Variants of a Nanobody Against an Immunity Protein 35 Domain

The target was an immunity protein 35 domain-containing protein from Micromonosporaceae.

Target sequence: MDEEVLPDAEAVSAFFEKRAHRIAPHGRRANAYWIGPAGGEDVMRVDVDYDAGRAALRWLPDNSHGVELDPGAPIVVLESSEHPPVTIPGTLARVSIDLARAAVAAYIRTGQRPSSVAWAAG

Starting nanobody, numbered sequentially rather than by an antibody scheme: QVQLVESGGGLVQPGGSLRLSCAASGFPFDIYLMNWVRQPPGKGLEWVSDINKDGSRTTYADSVEGRFTIIRDNDKKMVYLQMTSLKTEDTAVYYCARGFVISSAGGSIIFLTYEGQGTQVTVSS

Structure prediction before any mutation:
């Protein structure tokens, strides 16, 4: 287990910035992320496609999703190196990369669903 | 508002003991792996110890193993660090911190976040 002391939102932003340059095995700069308390259950799912400039934010406890952008084309992300890439509908991929990063940073700071995101029921 | 308030630090001689406390509020404490981290004078933060959410598993940095004990009380929303056999090298500001994990196909990383002012431990003869 890699441990890193990350005192603020800049560290979260740096984590995502490193990955903005990686091309996943399906040929896109696109990945899925799960976020939650260490040693606990995940509470947030984030799907990012840097080539499309779009992301999906999902809050797992109530199955809500973030809404910023109009629906668009679906995005395709890699969840696991052992499984095919997953298509995320354009009706879910409704936020910008910047809002997705800010939402993760806000979650890590507060432990709560980010209030700066408009959430819709899924 | 998330708060982590550290206390119990002080000036002790080498070989002495202290018990640090961390009072948590504003978040669901009992779902988090909790940590102690410290910042020695003029150096960066270093990880000291962690304890999982039910207290069944604890881990320690090599430099403190056998001398420090991390304890939690979920009913009181408290984390403690019992320190014994203190050395001058243990001089630092001590913080408690929450752990978060981000997982992906490329692996996982743990983020440690702290909110408090810390508590100063000074070990000198």
């Amino acid at each position: 287990m890699d441990e890193e002391v990350l005192p603020d939102a800049e560290a979260v932003s740096a984590f995502f910035e490193k990955r903005a340059h990686r091309i996943a095995p399906h040929g896109r700069r696109a990945n899925a992320y799960w976020i939650g308390p260490a040693g606990g259950e995940d509470v947030m799912r984030v799907d990012v496609d840097y080539d499309a400039g779009r992301a999906a934010l999902r809050w797992l406890p109530d199955n809500s999703h973030g809404v910023e952008l109009d629906p668009g084309a679906p995005i395709v992300v890699l969840e696991s190196s052992e499984h095919p890439p997953v298509t995320i509908p354009g009706t879910l991929a409704r936020v910008s990369i910047d809002l997705a990063r800010a939402a993760v940073a806000a979650y890590i700071r507060t432990g709560q669903r980010p209030s700066s995101v408009a959430w819709a029921a899924g | 508002q998330v708060q982590l308030v550290e206390s119990g630090g002080g000036l002790v001689q080498p070989g002495g003991s202290l018990r640090l406390s961390c009072a948590a509020s504003g978040f669901p404490f009992d779902i988090y792996l909790m940590n102690w981290v410290r910042q020695p004078p003029g150096k960066g933060l270093e990880w000291v110890s962690d304890i999982n959410k039910d207290g069944s598993r604890t881990t320690y940095a090599d430099s403190v193993e056998g001398r420090f004990t991390i304890i939690r009380d979920n009913d009181k929303k408290m984390v403690y660090l019992q320190m014994t056999s203190l050395k001058t090298e243990d001089t630092a500001v001590y913080y408690c911190a929450r752990g978060f994990v981000i997982s992906s196909a490329g692996g996982s990383i743990i983020f440690l976040t702290y909110e408090g002012q810390g508590t100063q431990v000074t070990v000198s003869s």

All structures and effects on binding were computed from a model of the interface, not measured.

Trial 1 changed binder arginine 98 to glutamine in the starting design, which served as the template. Due to this edit, the predicted interaction was undermined. Arg98 had hydrogen-bonded to the backbone of target Arg109, at the end of a helix. Glutamine made no lasting contact, probably because it was too short.

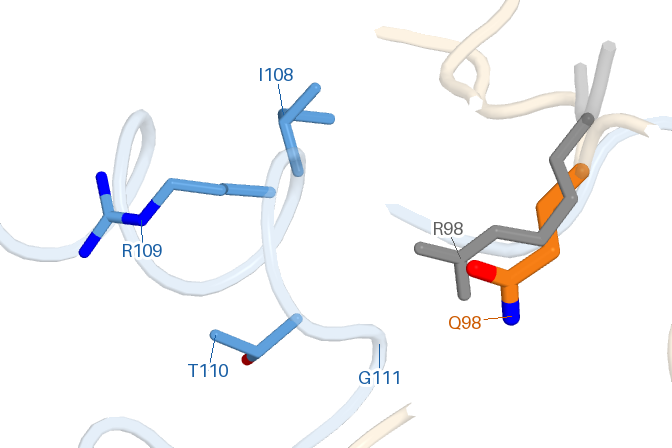
Arginine 98 to glutamine near target Ile108 to Gly111, with the old side chain gray, the new one orange and target residues blue. In every panel, a dashed line is a polar contact in that particular model; the text follows the consensus of the predictions, so the two can differ.

Trial 2 changed tyrosine 32 to phenylalanine, lysine 53 to asparagine and valine 101 to serine. The predicted effect on binding was neutral, and the template was kept. Phe32 still lay against target Pro37, and position 53 lost only a glancing contact. Ser101 gave up packing on target Ala38 but preserved the backbone hydrogen bond to Gly36.

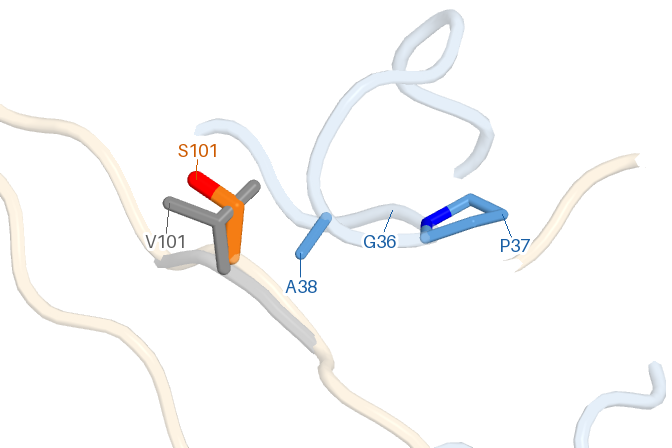
Valine 101 to serine beside target Gly36, Pro37 and Ala38.

Trial 3, isoleucine 109 to arginine, was predicted to make the binder neither tighter nor looser and was not retained. Arginine left target Glu4 but still rested on Phe15, suggesting that its aliphatic stem could stand in for isoleucine.

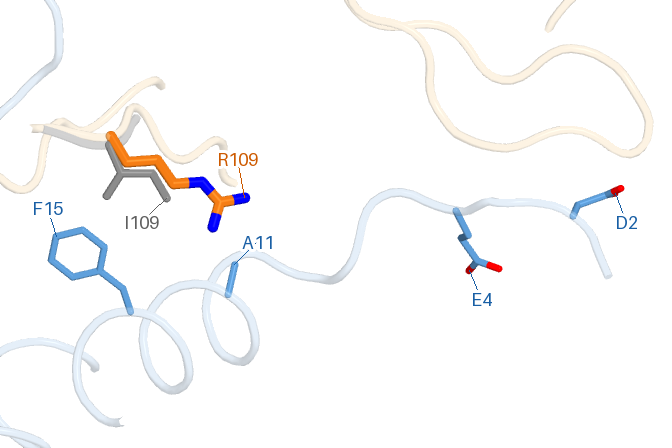
Isoleucine 109 to arginine near target Glu4 and Phe15.

Trial 4 changed phenylalanine 100 to methionine, valine 101 to glutamine and alanine 105 to lysine. These edits undermined the modelled interaction and were discarded. Met100 kept target Tyr107 and Ile108 but lost Gly111, while Lys105 added contacts with target Arg22 and Ser81. Losing the aromatic ring may have outweighed the gains, although no edit was tested alone.

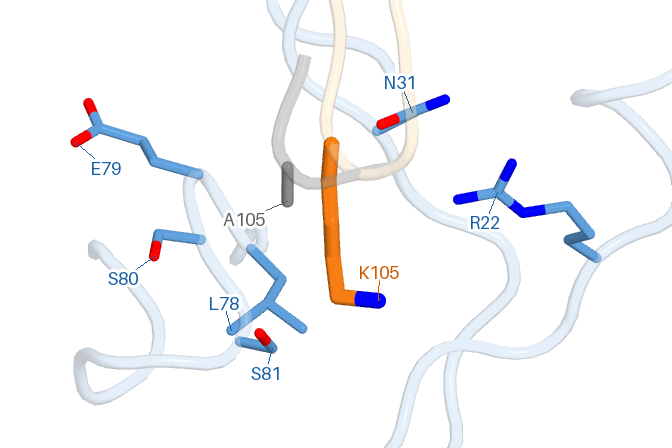
Alanine 105 to lysine near target Arg22, Leu78, Ser80 and Ser81.

Trial 5 changed tyrosine 32 to aspartate, serine 103 to alanine and tyrosine 114 to aspartate. The computed effect on binding was detrimental, so the template stood. Ala103 kept the backbone bond to target Trp34, but the aspartates only grazed target Pro37 and Pro7, where the tyrosines had packed. Aromatic rings suit proline surfaces better than small charged groups do, which may explain the loss.

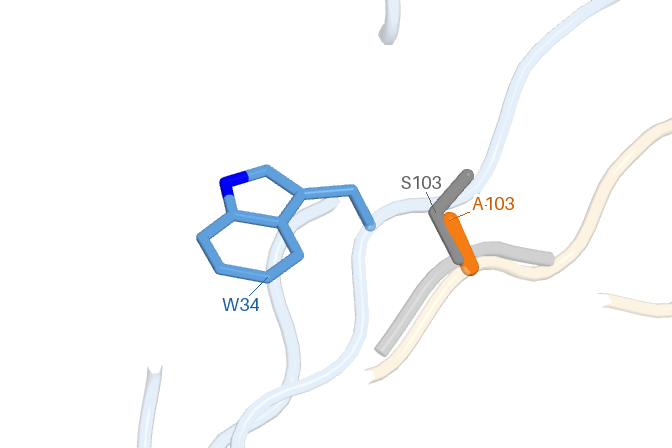
Serine 103 to alanine beside target Trp34.

Trial 6, serine 103 to isoleucine, gave a binder predicted to be looser than the template. Ile103 kept the backbone bond to target Trp34 and added packing against it, while binder Leu45 lost target Val5. The local contacts did not explain the decline.

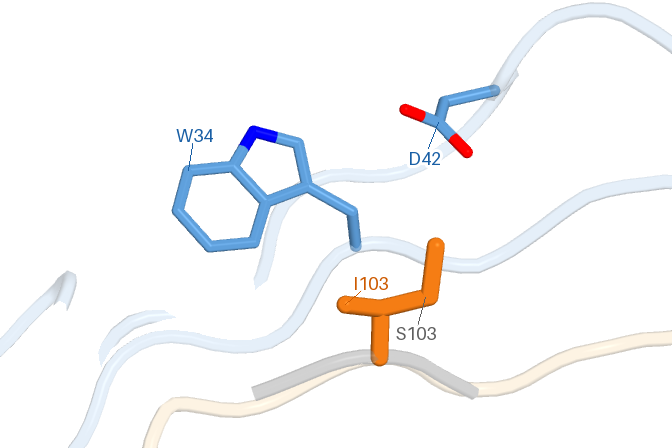
Serine 103 to isoleucine near target Trp34 and Asp42.

Trial 7 changed arginine 98 to serine, and the predicted interaction was weakened. The bond to the backbone of target Arg109 disappeared, as did the contact of binder Ile31 with target Pro37. Like glutamine, serine apparently lacked the reach of arginine, whose positive charge also suits the carboxyl end of a helix.

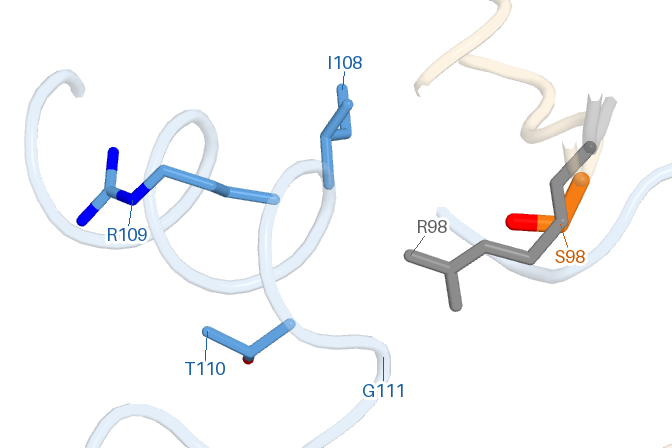
Arginine 98 to serine near target Ile108 to Gly111.

Trial 8 changed leucine 33 to tryptophan and phenylalanine 100 to tyrosine. The predicted effect on binding was unfavorable, and neither edit was kept. Trp33 lay against target Ala38 and Gly39 but lost the backbone bond to Ala38. Tyr100 exchanged packing on target Gly111 for a hydrogen bond to the Ile108 backbone. Either enlargement could have been responsible.

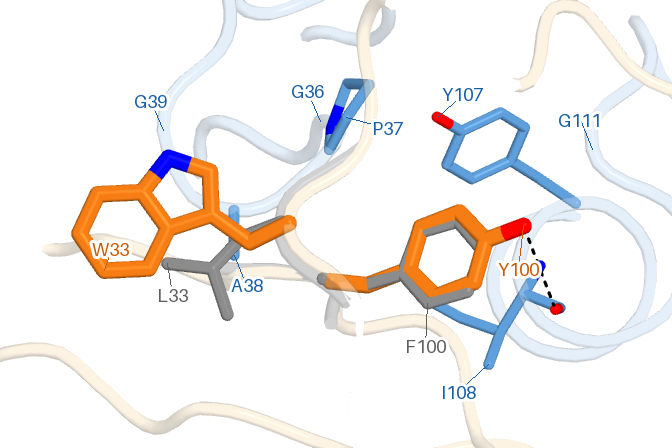
Leucine 33 to tryptophan and phenylalanine 100 to tyrosine near target Ala38, Gly39, Tyr107 and Ile108.

Trial 9 changed phenylalanine 100 to glycine and phenylalanine 111 to methionine. The binder was predicted to be far looser than the template. Phe100 had covered target Tyr107, Ile108 and Gly111, and Phe111 had sat among target Leu6, Val12, Phe15 and Ile108. The variant could not be placed reliably, so its contacts were unknown, but removing both rings probably dismantled a hydrophobic anchor.

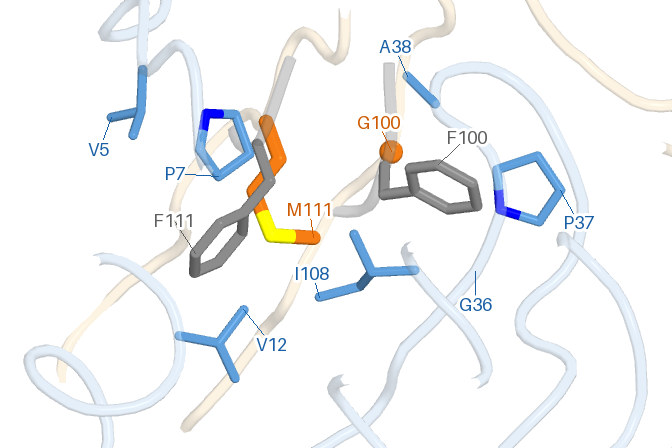
Phenylalanine 100 to glycine and phenylalanine 111 to methionine, with target Val12, Pro37 and Ile108.

Trial 10 changed valine 101 to phenylalanine and isoleucine 102 to tryptophan. Due to these edits, the modelled interaction was undermined, and the template stayed. Phe101 spread along the target strand from Trp34 to Pro37, and Trp102 added target Phe16 and Val104, but binder Phe100 lost target Gly111. The extra bulk may have shifted neighboring residues out of place.

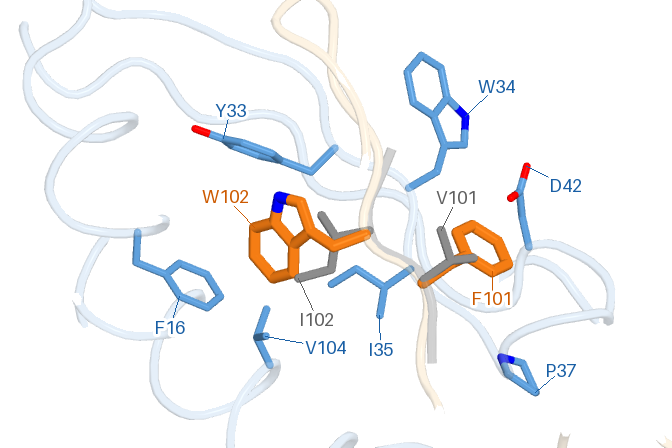
Valine 101 to phenylalanine and isoleucine 102 to tryptophan near target Phe16, Trp34, Ile35 and Val104.

Trial 11 changed aspartate 50 to lysine and arginine 98 to serine. The computed effect on binding was detrimental, and both edits were dropped. Lys50 removed a like-charge pairing with target Glu3 but formed no stable contact. Any relief evidently failed to offset the loss of the bond from Arg98 to target Arg109.

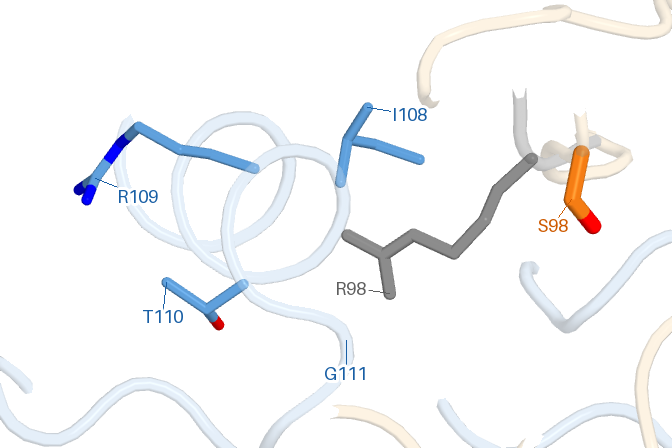
Arginine 98 to serine beside target Arg109 and Thr110.

Trial 12 changed phenylalanine 27 to arginine and valine 101 to serine. The binder was predicted to be tighter and replaced the starting design as the template. Arg27 reached target Gln112, whereas Phe27 had lacked a regular partner, and Ser101 kept the backbone bond to target Gly36. Since Ser101 had been part of a neutral set in trial 2, Arg27 was a plausible contributor, though it was not isolated.

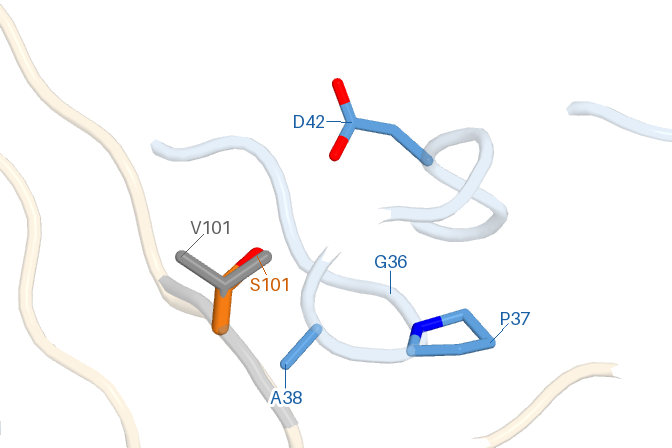
Valine 101 to serine near target Gly36, Ala38 and Asp42.

Trial 13 changed aspartate 50 to glutamate. The predicted interaction was undisturbed, and the edit was not adopted. Asp50 had no persistent contact in this template, while the longer glutamate approached the like charge of target Glu3. Solvent may have screened the repulsion.

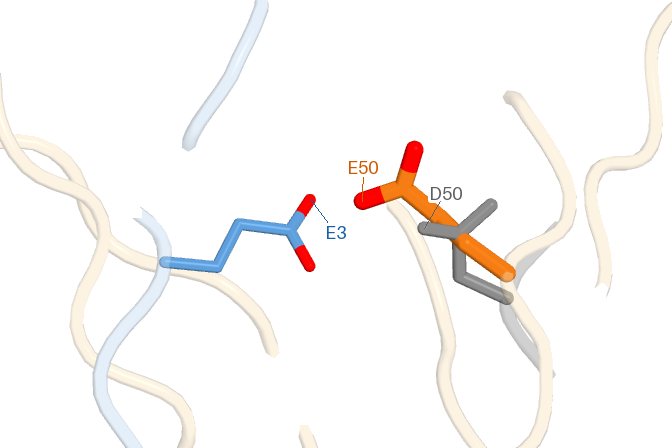
Aspartate 50 to glutamate near target Glu3.

Trial 14 changed isoleucine 110 to lysine and threonine 113 to phenylalanine. The modelled effect on binding was neutral, leaving the template unchanged. Lys110 formed a salt bridge with target Glu3, and Phe113 extended from target Ile108 to Asp8 and Arg109, while binder Arg27 lost target Gln112. The cost of stripping water from charged groups may have cancelled the gains.

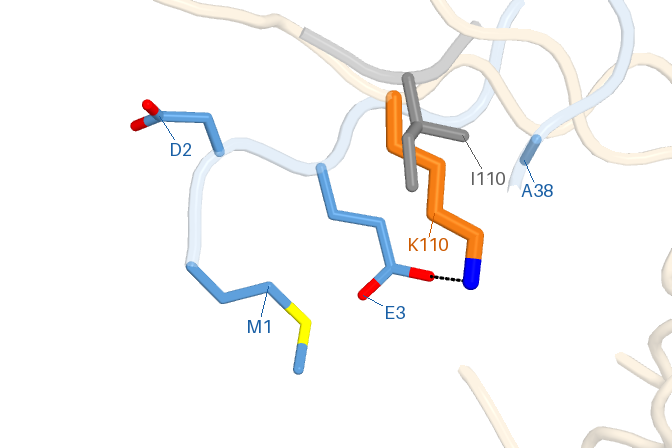
Isoleucine 110 to lysine near target Asp2, Glu3 and Ala38.

Trial 15, isoleucine 109 to threonine, was predicted to make the binder tighter and was carried into the template. Both side chains touched target Glu4 and Phe15, so the contacts did not explain the gain. A smaller, partly polar residue may have better suited this border between charged and aromatic surfaces.

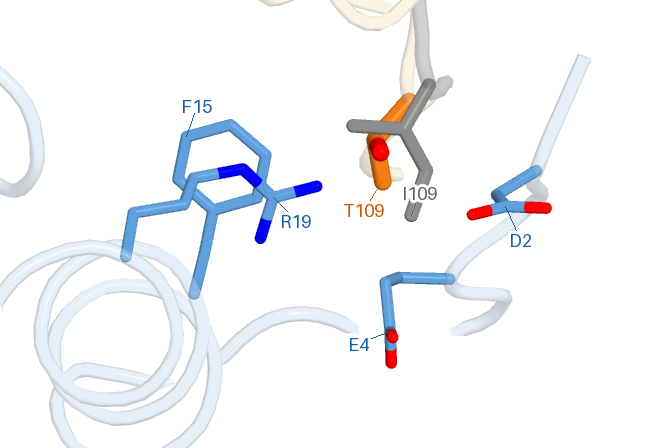
Isoleucine 109 to threonine near target Glu4, Phe15 and Arg19.

Trial 16 changed leucine 112 to tyrosine. The edit undermined the predicted interaction and was set aside. Leucine had packed against target Val5 and Leu6. Tyrosine kept Val5 and hydrogen-bonded to target Glu3 and, through its backbone, to Glu4 and Leu6. However, binder Arg27 and Phe100 lost target Gln112 and Gly111, respectively, suggesting that accommodating the ring had a cost elsewhere.

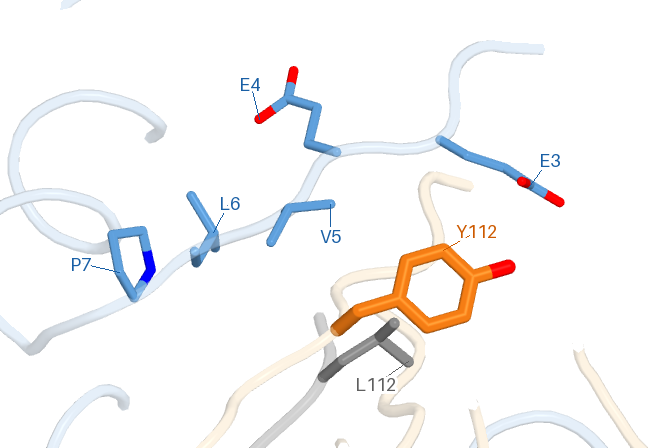
Leucine 112 to tyrosine along target Glu3 to Pro7.

Trial 17 changed isoleucine 102 to leucine. The computed effect on binding was detrimental, and isoleucine stayed. Ile102 had contacted target Phe15, Phe16, Tyr33, Ile35, Val104 and Ile108, of which leucine retained only Phe15 and Ile35. Because the residues are isomers, this pocket between helices and strand appeared to select for shape as well as hydrophobicity.

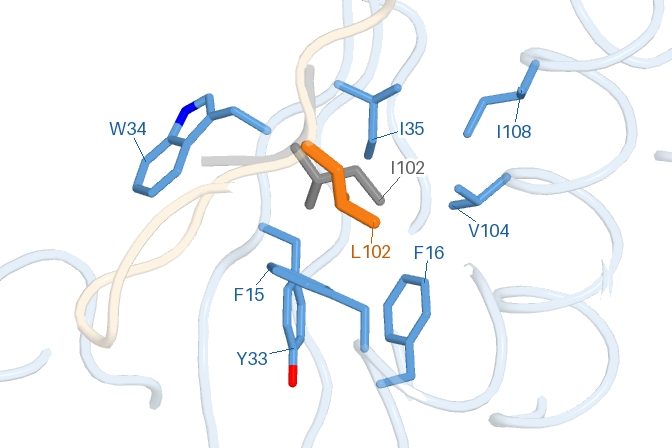
Isoleucine 102 to leucine among target Phe15, Phe16, Tyr33, Ile35, Val104 and Ile108.

Trial 18 changed leucine 33 to serine, glycine 106 to aspartate and serine 108 to isoleucine. The binder was predicted to be tighter and became the template. Asp106 formed a salt bridge with target Arg22, where glycine had made no lasting contact. Position 108 moved its backbone bond from target Asp2 to Glu4, and Ser33 only brushed target Ala38. The charge pair was a plausible cause, but the edits were not separated.

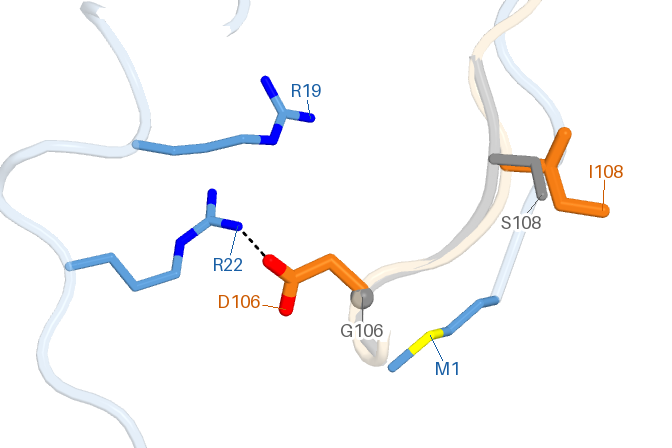
Glycine 106 to aspartate and serine 108 to isoleucine near target Met1, Arg19 and Arg22.

This design was the best overall and was predicted to bind far better than the start. It carried Arg27, Ser33, Ser101, Asp106, Ile108 and Thr109.

Final sequence: QVQLVESGGGLVQPGGSLRLSCAASGRPFDIYSMNWVRQPPGKGLEWVSDINKDGSRTTYADSVEGRFTIIRDNDKKMVYLQMTSLKTEDTAVYYCARGFSISSADGITIFLTYEGQGTQVTVSS

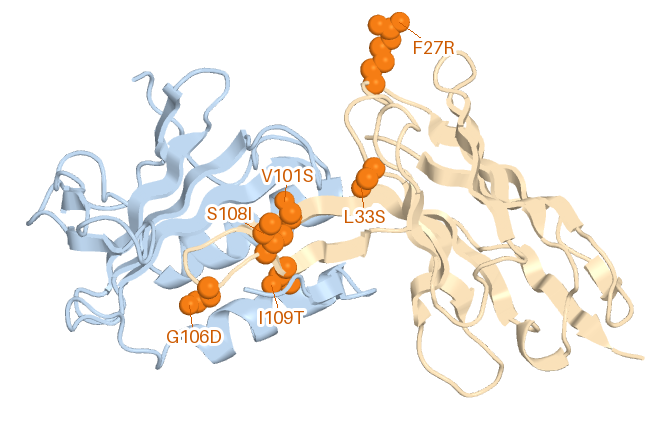
The final complex, with the target pale blue, the binder pale orange and side chains differing from the start as orange spheres.

The predictions favored a binder whose long loop paired its backbone with the target, through positions 99, 101 and 103 along target Trp34 to Ala38, and positions 108, 110 and 112 along target Glu4 to Ala9. They favored fitted hydrophobic side chains, most clearly binder Ile102 and Leu112, and probably Phe100 and Phe111 against the target helices. Around this core they preferred binder Arg98, a small serine at 103, threonine at 109 and, less certainly, an aspartate at 106 facing target Arg22. They disfavored shortening Arg98, removing both phenylalanines, reshaping Ile102, and adding bulk at 103 or 112, even when the larger side chain made new contacts.